# Mutations in a minibinder against a DUF6974 domain-containing protein

The target is a DUF6974 domain-containing protein from Alphaproteobacteria.

Target sequence: MTTLIVNYTELRFTSEVEMTRYLSQTEEIWNEKVMAMLLESGLQRKTVTQIWNQSDQFKLGIVWEYESLDAFKTCQRIIAEEILPHAQRFGMVAKSFRGVPVLDWRGESGGLRRSNAPDKGIEESMDAEALDQQPD

Starting binder sequence: SLSEEQIRRIARLFRRFLRRIRRGEDLFKALGKFGVALVDAAFEMDADFWSIVSAFNLFMQRNKGSRLPELERGGSDELEEELVEEFARLVRRQ

In silico complex, binder last:
């Protein structure tokens, strides 16, 4: 399977204490059962980074990789149902952006890989869907 | 930013959530239903789901220790309307 949707989520917290509290609870919130549901529905990878080069802000960057637009939509419903009840306890502002990979370079592969034009790949898998929509 | 029509749609979903709370539905389940409804609406409106959730998180932090417990005991239509209007204002500012 290849990644067709990459979602980028930025979480900004009101303080370092709030961000630290979130991180300390992240495995309870994003527990094994929830993560298994997401993987079964087409999530391929989740990466959480602490953004370090904005010293007066407390932010996490989350990169989500999905196998298809349908996988993204299904996972968003799971996240909304299973995670929102936990997430509402934290004072954070979130925003997200969605993209289709058009260039994929991997160090272990030793090379740069370019996909065909997004309209061709998008048409075959998800072009008729709202790629311009910005769900999380 | 969201149009007034879109904000009214979101406010209607939030009112349904509050009505579930007033009826005594389990908070965890009511939140899950609200979250799914918001995701579906966000897809239809081409809106950012997490921006709406951010407004909801602010709302919850302001009301969890006061007016929300009152609503859980049944509250009033007047309280429900006040809370819907507050949430709509927070969404508008996103």
């Amino acid at each position: 399977m290849t990644t067709l949707i990459v979602n980028y989520t930025e979480l900004r917290f009101t303080s370092e204490v709030e961000m630290t509290r979130y991180l300390s609870q992240t495995e309870e919130i994003w527990n094994e059962k929830v993560m298994a549901m997401l993987l079964e529905s087409g999530l391929q990878r989740k990466t959480v980074t602490q953004i370090w080069n904005q010293s007066d802000q407390f932010k996490l960057g989350i990169v989500w990789e999905y196998e298809s637009l349908d996988a993204f939509k299904t996972c968003q419903r799971i996240i909304a149902e299973e995670i929102l009840p936990h997430a509402q306890r934290f004072g954070m502002v979130a925003k997200s952006f969605r993209g289709v990979p058009v260039l994929d370079w991997r160090g272990e592969s030793g090379g740069l890989r370019r996909s065909n034009a997004p309209d061709k790949g998008i048409e075959e898998s998800m072009d008729a869907e709202a790629l311009d929509q910005q769900p999380d | 930013s969201l149009s007034e029509e879109q904000i009214r749609r979101i406010a209607r979903l939030f009112r349904r959530f509050l009505r579930r709370i007033r009826r005594g539905e389990d908070l965890f389940k009511a939140l899950g239903k609200f979250g799914v409804a918001l995701v579906d609406a966000a897809f239809e409106m081409d809106a950012d789901f997490w921006s709406i959730v951010s407004a909801f998180n602010l709302f919850m932090q302001r009301n969890k220790g006061s007016r929300l417990p009152e609503l859980e005991r049944g509250g009033s239509d007047e309280l429900e309307e006040e809370l819907v209007e507050e949430f709509a204002r927070l969404v508008r500012r996103q």

All structures and binding changes described here are computational predictions, not laboratory observations.

## 1. Leu31→Ile

The starting binder is the first reference. Its Leu31, in helix 2, rests against target Pro85 and Gln88. The Leu31→Ile change is predicted to help binding.

Isoleucine keeps both contacts and adds target Leu84, perhaps because branching nearer the backbone suits this hydrophobic patch. Binder Asn57 also meets target Gln88, while binder Val39 leaves target Ala80. This design becomes the reference.

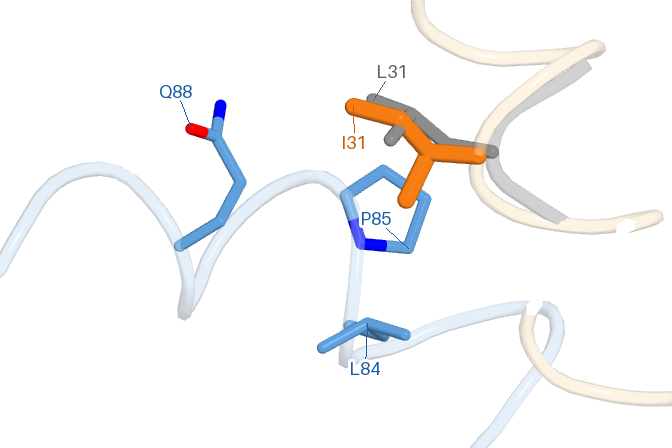
Leu31→Ile, with the old side chain in gray, the new one in orange, and target Leu84, Pro85 and Gln88 in blue. The close-ups each come from a single predicted structure, whose polar contacts are dashed; the text goes by what most predictions agree on, which may be fewer bonds.

## 2. Trp50→Phe

Binder Trp50, in helix 3, touches target Ile79, Ala94 and Ser96. The computed binding call for Trp50→Phe is essentially no change.

The smaller ring keeps target Ala94 and Ser96 but loses Ile79, so that contact seems to contribute little here. The reference keeps tryptophan.

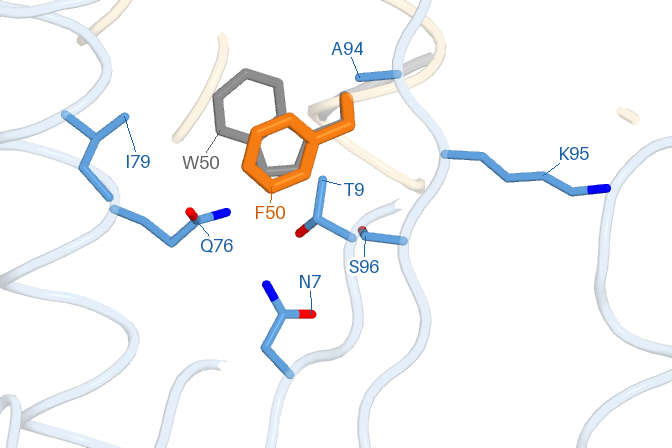
Trp50→Phe, shown with target residues including Ile79, Ala94 and Ser96.

## 3. Asp48→Thr and Trp50→Thr

Binder Asp48, in the loop before helix 3, grazes target Lys95 and Ser96, while Trp50 lies against target Ile79, Ala94 and Ser96. On this prediction, threonine at both positions would make binding weaker.

Thr48 has no lasting contact. Thr50 meets target Ala94, Lys95, Ser96 and Asp132, but not Ile79. Binder Phe49 and Val53 also lose target Ala80 and Leu84, respectively, suggesting a looser fit along the target helix. Neither mutation can be blamed alone, and both are dropped.

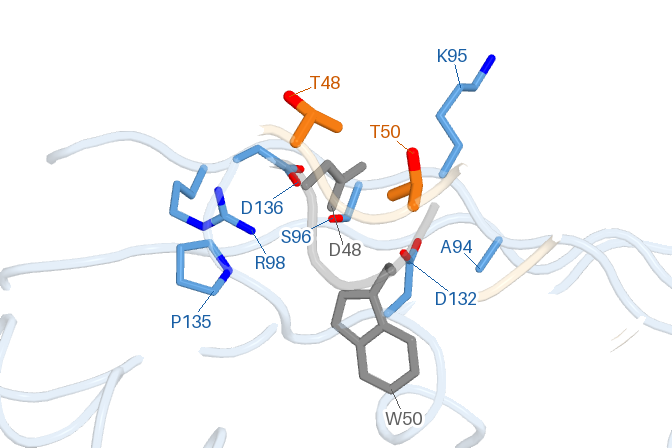
Asp48→Thr and Trp50→Thr, with target residues including Ala94, Lys95, Ser96 and Asp132.

## 4. Phe28→Tyr

Binder Phe28, in helix 2, sits against target Pro85 and His86. The Phe28→Tyr change is modelled as neutral for binding.

Tyrosine keeps the same partners, so its hydroxyl appears to add little. Binder Gln61 gains hydrogen bonds to the backbone of target Gln88 and Arg89, without evident benefit. Phe28 stays.

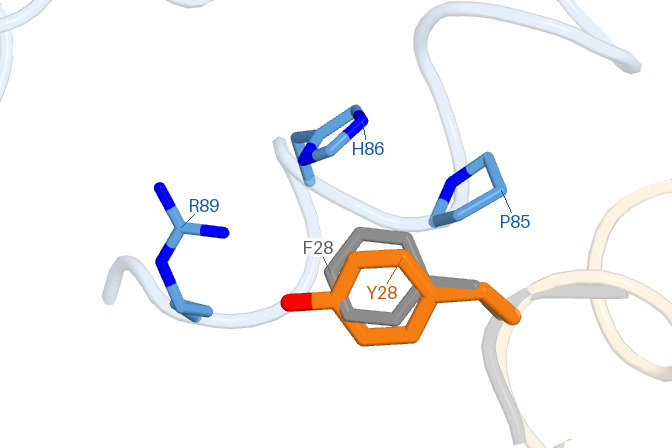
Phe28→Tyr beside target Pro85, His86 and Arg89.

## 5. Gly32→Arg

Binder Gly32, in helix 2, only brushes target Ala80, Glu81 and Pro85. The predicted binding call for Gly32→Arg is a loss.

Arginine lies against target Glu81, hydrogen-bonds to its backbone and forms a salt bridge with target Glu82. These attractive contacts do not explain the result, though confining a long, flexible side chain may cost more than they return. The reference stands.

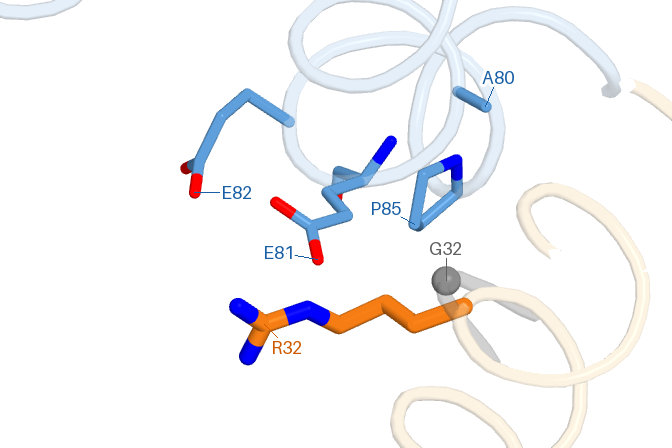
Gly32→Arg among target Ala80, Glu81, Glu82 and Pro85.

## 6. Gly32→Ala and Val39→Ala

In binder helix 2, Gly32 skims target Ala80, Glu81 and Pro85, and Val39 contacts target Gln76 and Arg77. On this prediction, alanine at both positions would make binding stronger.

Ala32 settles against target Glu81, and Ala39 keeps valine's partners. Binder Asp46 gains a salt bridge to target Arg98. Target Gln88 trades its packing against binder Ile31 and Asn57 for a hydrogen bond with Asn57.

Alanine favors a helix more than glycine or valine does, and its small size may allow a close approach. The two effects are not separated, and both mutations enter the reference.

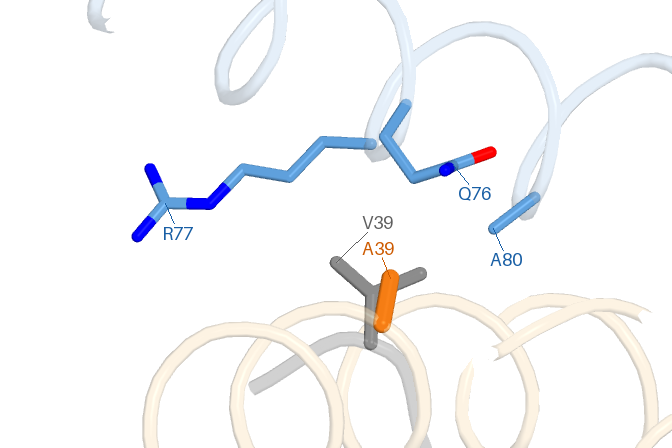
Val39→Ala facing target Gln76, Arg77 and Ala80.

## 7. Ile31→Val and Ser54→Asn

Binder Ile31 now touches target Leu84 and Pro85. Ser54, in binder helix 3, contacts target Val93 and hydrogen-bonds to the backbone of target Ala94. Together, Ile31→Val and Ser54→Asn are predicted to be neutral for binding.

All these contacts survive, which probably explains the tolerance, and Asn54 adds packing against target Ala94. Binder Asn57 returns from hydrogen-bonding with target Gln88 to simply touching it. Neither mutation is kept.

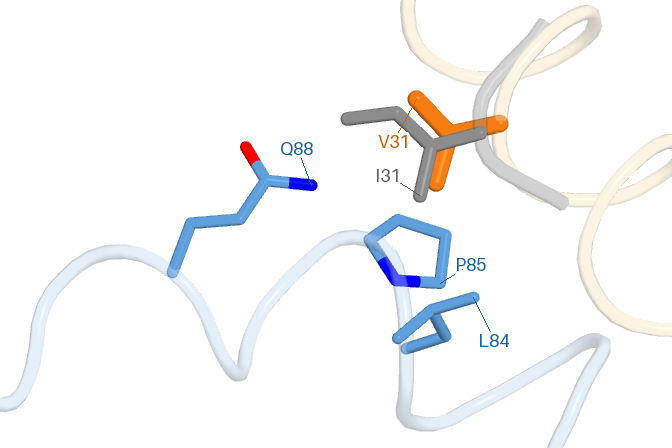
Ile31→Val near target Leu84, Pro85 and Gln88.

## 8. Val53→Ala

Binder Val53, in helix 3, leans on target Leu84. The computed binding call for Val53→Ala is a large gain.

Alanine hardly reaches Leu84, but binder Trp50, about a turn away, gains target Thr9, Trp30 and Trp64. A plausible reading is that valine props the surfaces apart, and trimming it lets helix 3 seat better. A mutation's main effect can thus lie at a neighboring residue. This design becomes the reference.

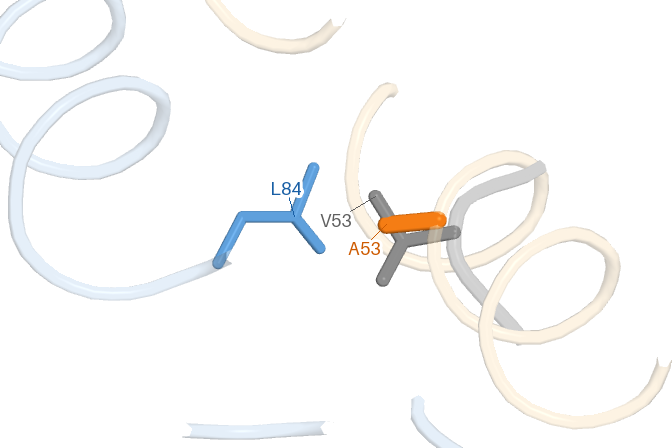
Val53→Ala opposite target Leu84.

## 9. Trp50→Glu

Binder Trp50 now occupies a pocket formed by target Thr9, Trp30, Trp64, Ile79, Ala94, Lys95 and Ser96. On this prediction, Trp50→Glu would leave binding about the same.

Glutamate retains only target Thr9 and Ser96 and adds a hydrogen bond to target Asn7. Binder Ala39 loses target Gln76 and Arg77, and binder Phe49 also loses Gln76. The new bond may compensate in part, but the contacts do not account for so little change. Trp50 stays.

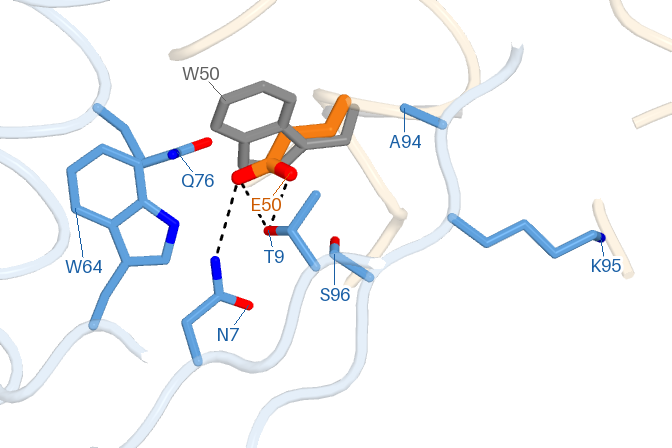
Trp50→Glu, with target residues including Asn7, Thr9, Trp64 and Ser96.

## 10. Ala47→Gln and Asp48→Tyr

In the binder loop, the backbone of Ala47 hydrogen-bonds to target Arg98, and Asp48 bonds to both the backbone and side chain of target Ser96. Combining Ala47→Gln and Asp48→Tyr is predicted to hurt binding greatly.

These hydrogen bonds all disappear: Gln47 scarcely reaches Arg98, and Tyr48 merely rests on Ser96. Binder Trp50 loses target Thr9 and Trp30, and binder Ala39 loses target Arg77. The loop probably anchors the binder to the target strand, though each mutation's share is unknown. Both are dropped.

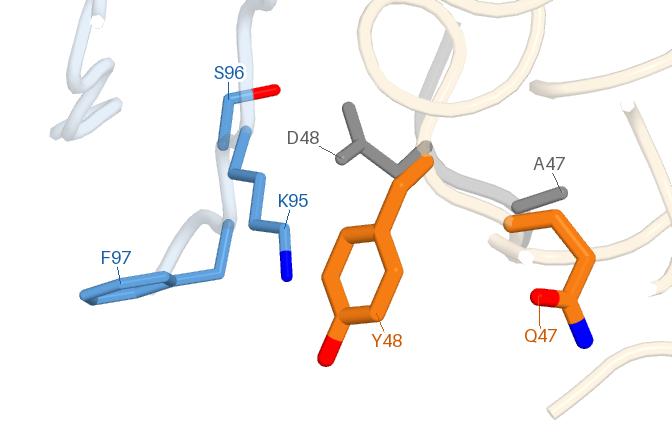
Ala47→Gln and Asp48→Tyr alongside target Lys95, Ser96 and Phe97.

## 11. Ala39→Gln and Asp46→Glu

Binder Ala39 touches target Gln76 and Arg77, while Asp46 in the binder loop forms a salt bridge with target Arg98. The modelled binding call for Ala39→Gln with Asp46→Glu is a loss.

Gln39 keeps alanine's partners, but Glu46 finds no stable contact despite having the same charge. Binder Trp50 loses target Trp30 and Trp64, and binder Phe49 loses target Gln76. The salt bridge may need the shorter acid, or glutamine may crowd the interface. The reference is unchanged.

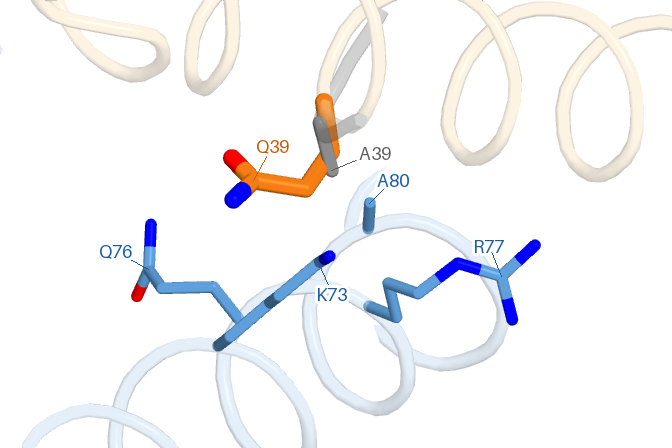
Ala39→Gln near target Lys73, Gln76, Arg77 and Ala80.

## 12. Asp40→Gln and Trp50→Ile

Binder Asp40, in helix 2, forms a salt bridge with target Arg77, and binder Trp50 reaches into the pocket lined by target Trp30 and Trp64. On this prediction, Asp40→Gln with Trp50→Ile would make binding weaker.

Uncharged Gln40 loses the bridge and only grazes target Lys73, while Ile50 keeps just target Ala94, Lys95 and Ser96. Since position 50 tolerates even glutamate, the missing bridge is the likelier cause, although this pair cannot establish it. Neither mutation is kept.

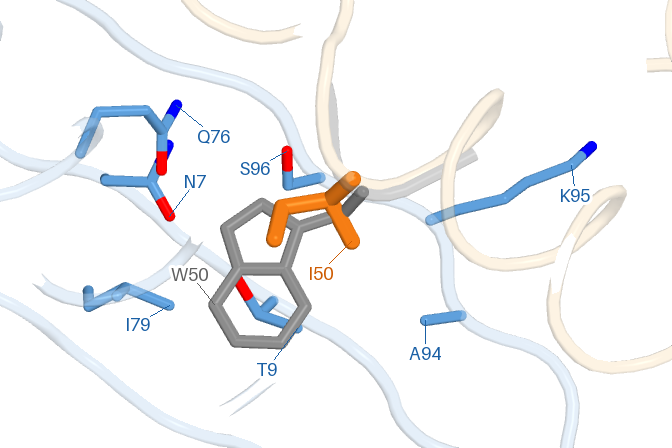
Trp50→Ile, with target residues including Ile79, Ala94, Lys95 and Ser96.

## 13. Trp50→Phe and Ser51→Ala

Next to binder Trp50 in its pocket, binder Ser51 lightly contacts target Ala94 and Lys95. Trp50→Phe with Ser51→Ala is computed to be neutral for binding.

Phenylalanine retains target Thr9, Trp64, Ile79 and Ser96, and Ala51 just brushes target Ala94. As in design 2, the smaller ring seems sufficient, and the serine hydroxyl appears dispensable. The reference stands.

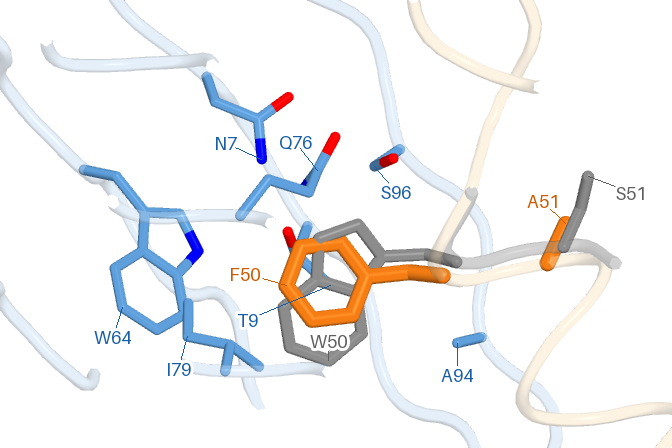
Trp50→Phe and Ser51→Ala, with target residues including Thr9, Trp64, Ile79 and Ala94.

## 14. Ala39→His and Ala47→Glu

Binder Ala39 sits against target Gln76 and Arg77, and binder Ala47 bonds through its backbone to target Arg98. The predicted binding call for Ala39→His with Ala47→Glu is a loss.

Histidine keeps the old contacts and adds target Lys73, including a hydrogen bond to its backbone. Glu47 loses the bond to Arg98 and makes no salt bridge. Binder Trp50 loses target Thr9, Trp30 and Trp64, and new contacts elsewhere do not compensate. Bulk at 39, a disturbed loop, or both may shift the binder. Both mutations are dropped.

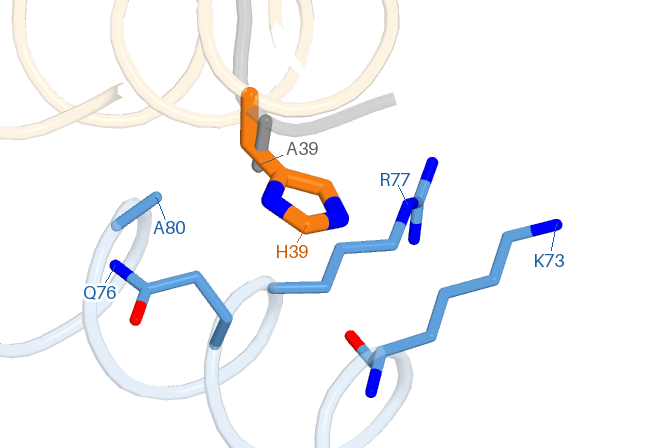
Ala39→His facing target Lys73, Gln76, Arg77 and Ala80.

## 15. Gly65→Pro

Binder Gly65 lies in a loop with no persistent target contact. On this prediction, Gly65→Pro would make binding no different.

Proline makes no lasting contact either, and the loop apparently accepts its stiffer backbone. Gly65 stays.

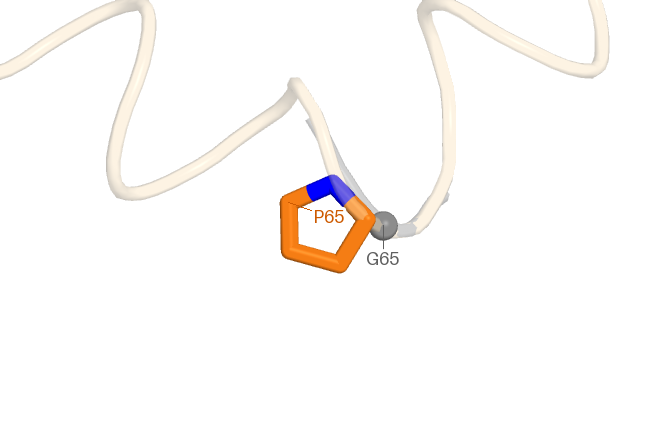
Gly65→Pro, with no target residue close enough to be drawn.

## 16. Asp40→Ser

Binder Asp40 lies against target Arg77 and pairs with its positive charge. The Asp40→Ser change is predicted to hurt binding.

Short, uncharged serine has no stable partner, and target Arg77 now touches binder Val36 instead of Ala39. This single mutation supports the inference from design 12 that the salt bridge matters. Asp40 stays.

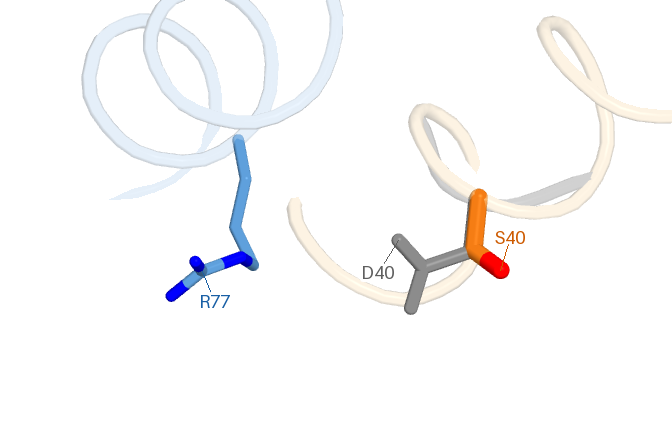
Asp40→Ser opposite target Arg77.

## 17. Phe28→Leu

The ring of binder Phe28 contacts target Pro85 and His86. The computed binding call for Phe28→Leu is no appreciable change.

Leucine keeps Pro85 and gives up His86. Together with the tyrosine result, this suggests that nonpolar contact with Pro85 is enough. The reference keeps Phe28.

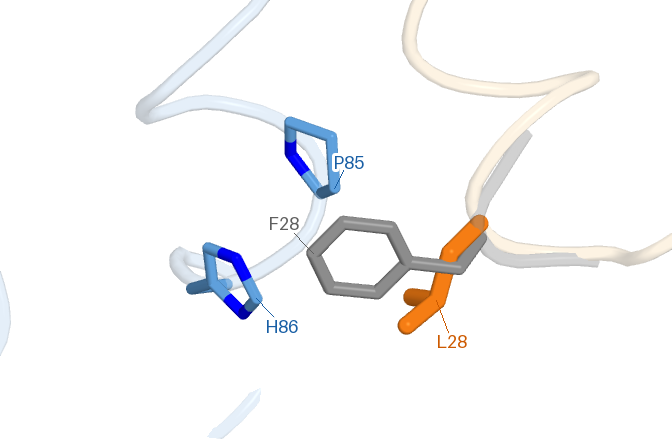
Phe28→Leu beside target Pro85 and His86.

## The final design and what the target wants

Design 8 is the best overall. It carries Leu31→Ile, Gly32→Ala, Val39→Ala and Val53→Ala, and is predicted to bind far better than the starting binder, through a confidently modelled interface.

Final binder sequence: SLSEEQIRRIARLFRRFLRRIRRGEDLFKAIAKFGVALADAAFEMDADFWSIASAFNLFMQRNKGSRLPELERGGSDELEEELVEEFARLVRRQ

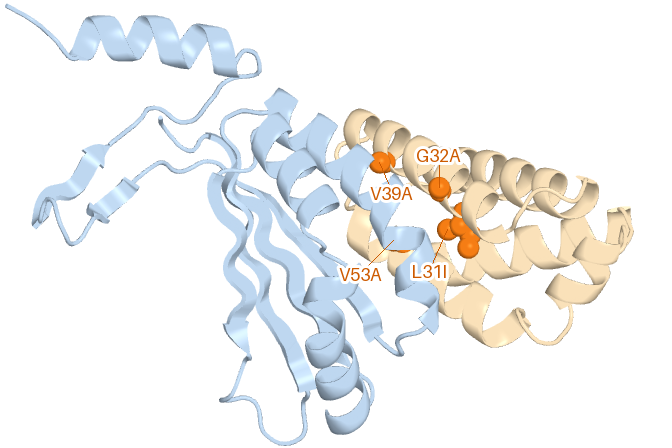
The final complex, with the target in pale blue, the binder in pale orange and the side chains that differ from the start as orange spheres.

The predictions favor nonpolar side chains against target Leu84 and Pro85. Isoleucine beats leucine at binder position 31, with valine tolerated in a paired change, and phenylalanine, tyrosine or leucine serves at 28. Binder Phe43, Phe49 and Phe56 also line the target's helical surface, but are untested.

They favor small residues where the helices meet: alanine at binder position 53 most clearly, and at 32 and 39 as a pair. Arginine at 32 is best avoided, as probably are glutamine and histidine at 39, though these appear only in paired changes.

Among polar contacts, they favor binder Asp40 against target Arg77, and an intact Asp46–Ala47–Asp48 binder loop against target Ser96 and Arg98. Every design that alters these residues is predicted to bind more weakly. Binder Trp50 has extensive contacts, yet phenylalanine or glutamate fares about as well, so the predictions appear to reward a close fit and intact polar anchors more than added bulk.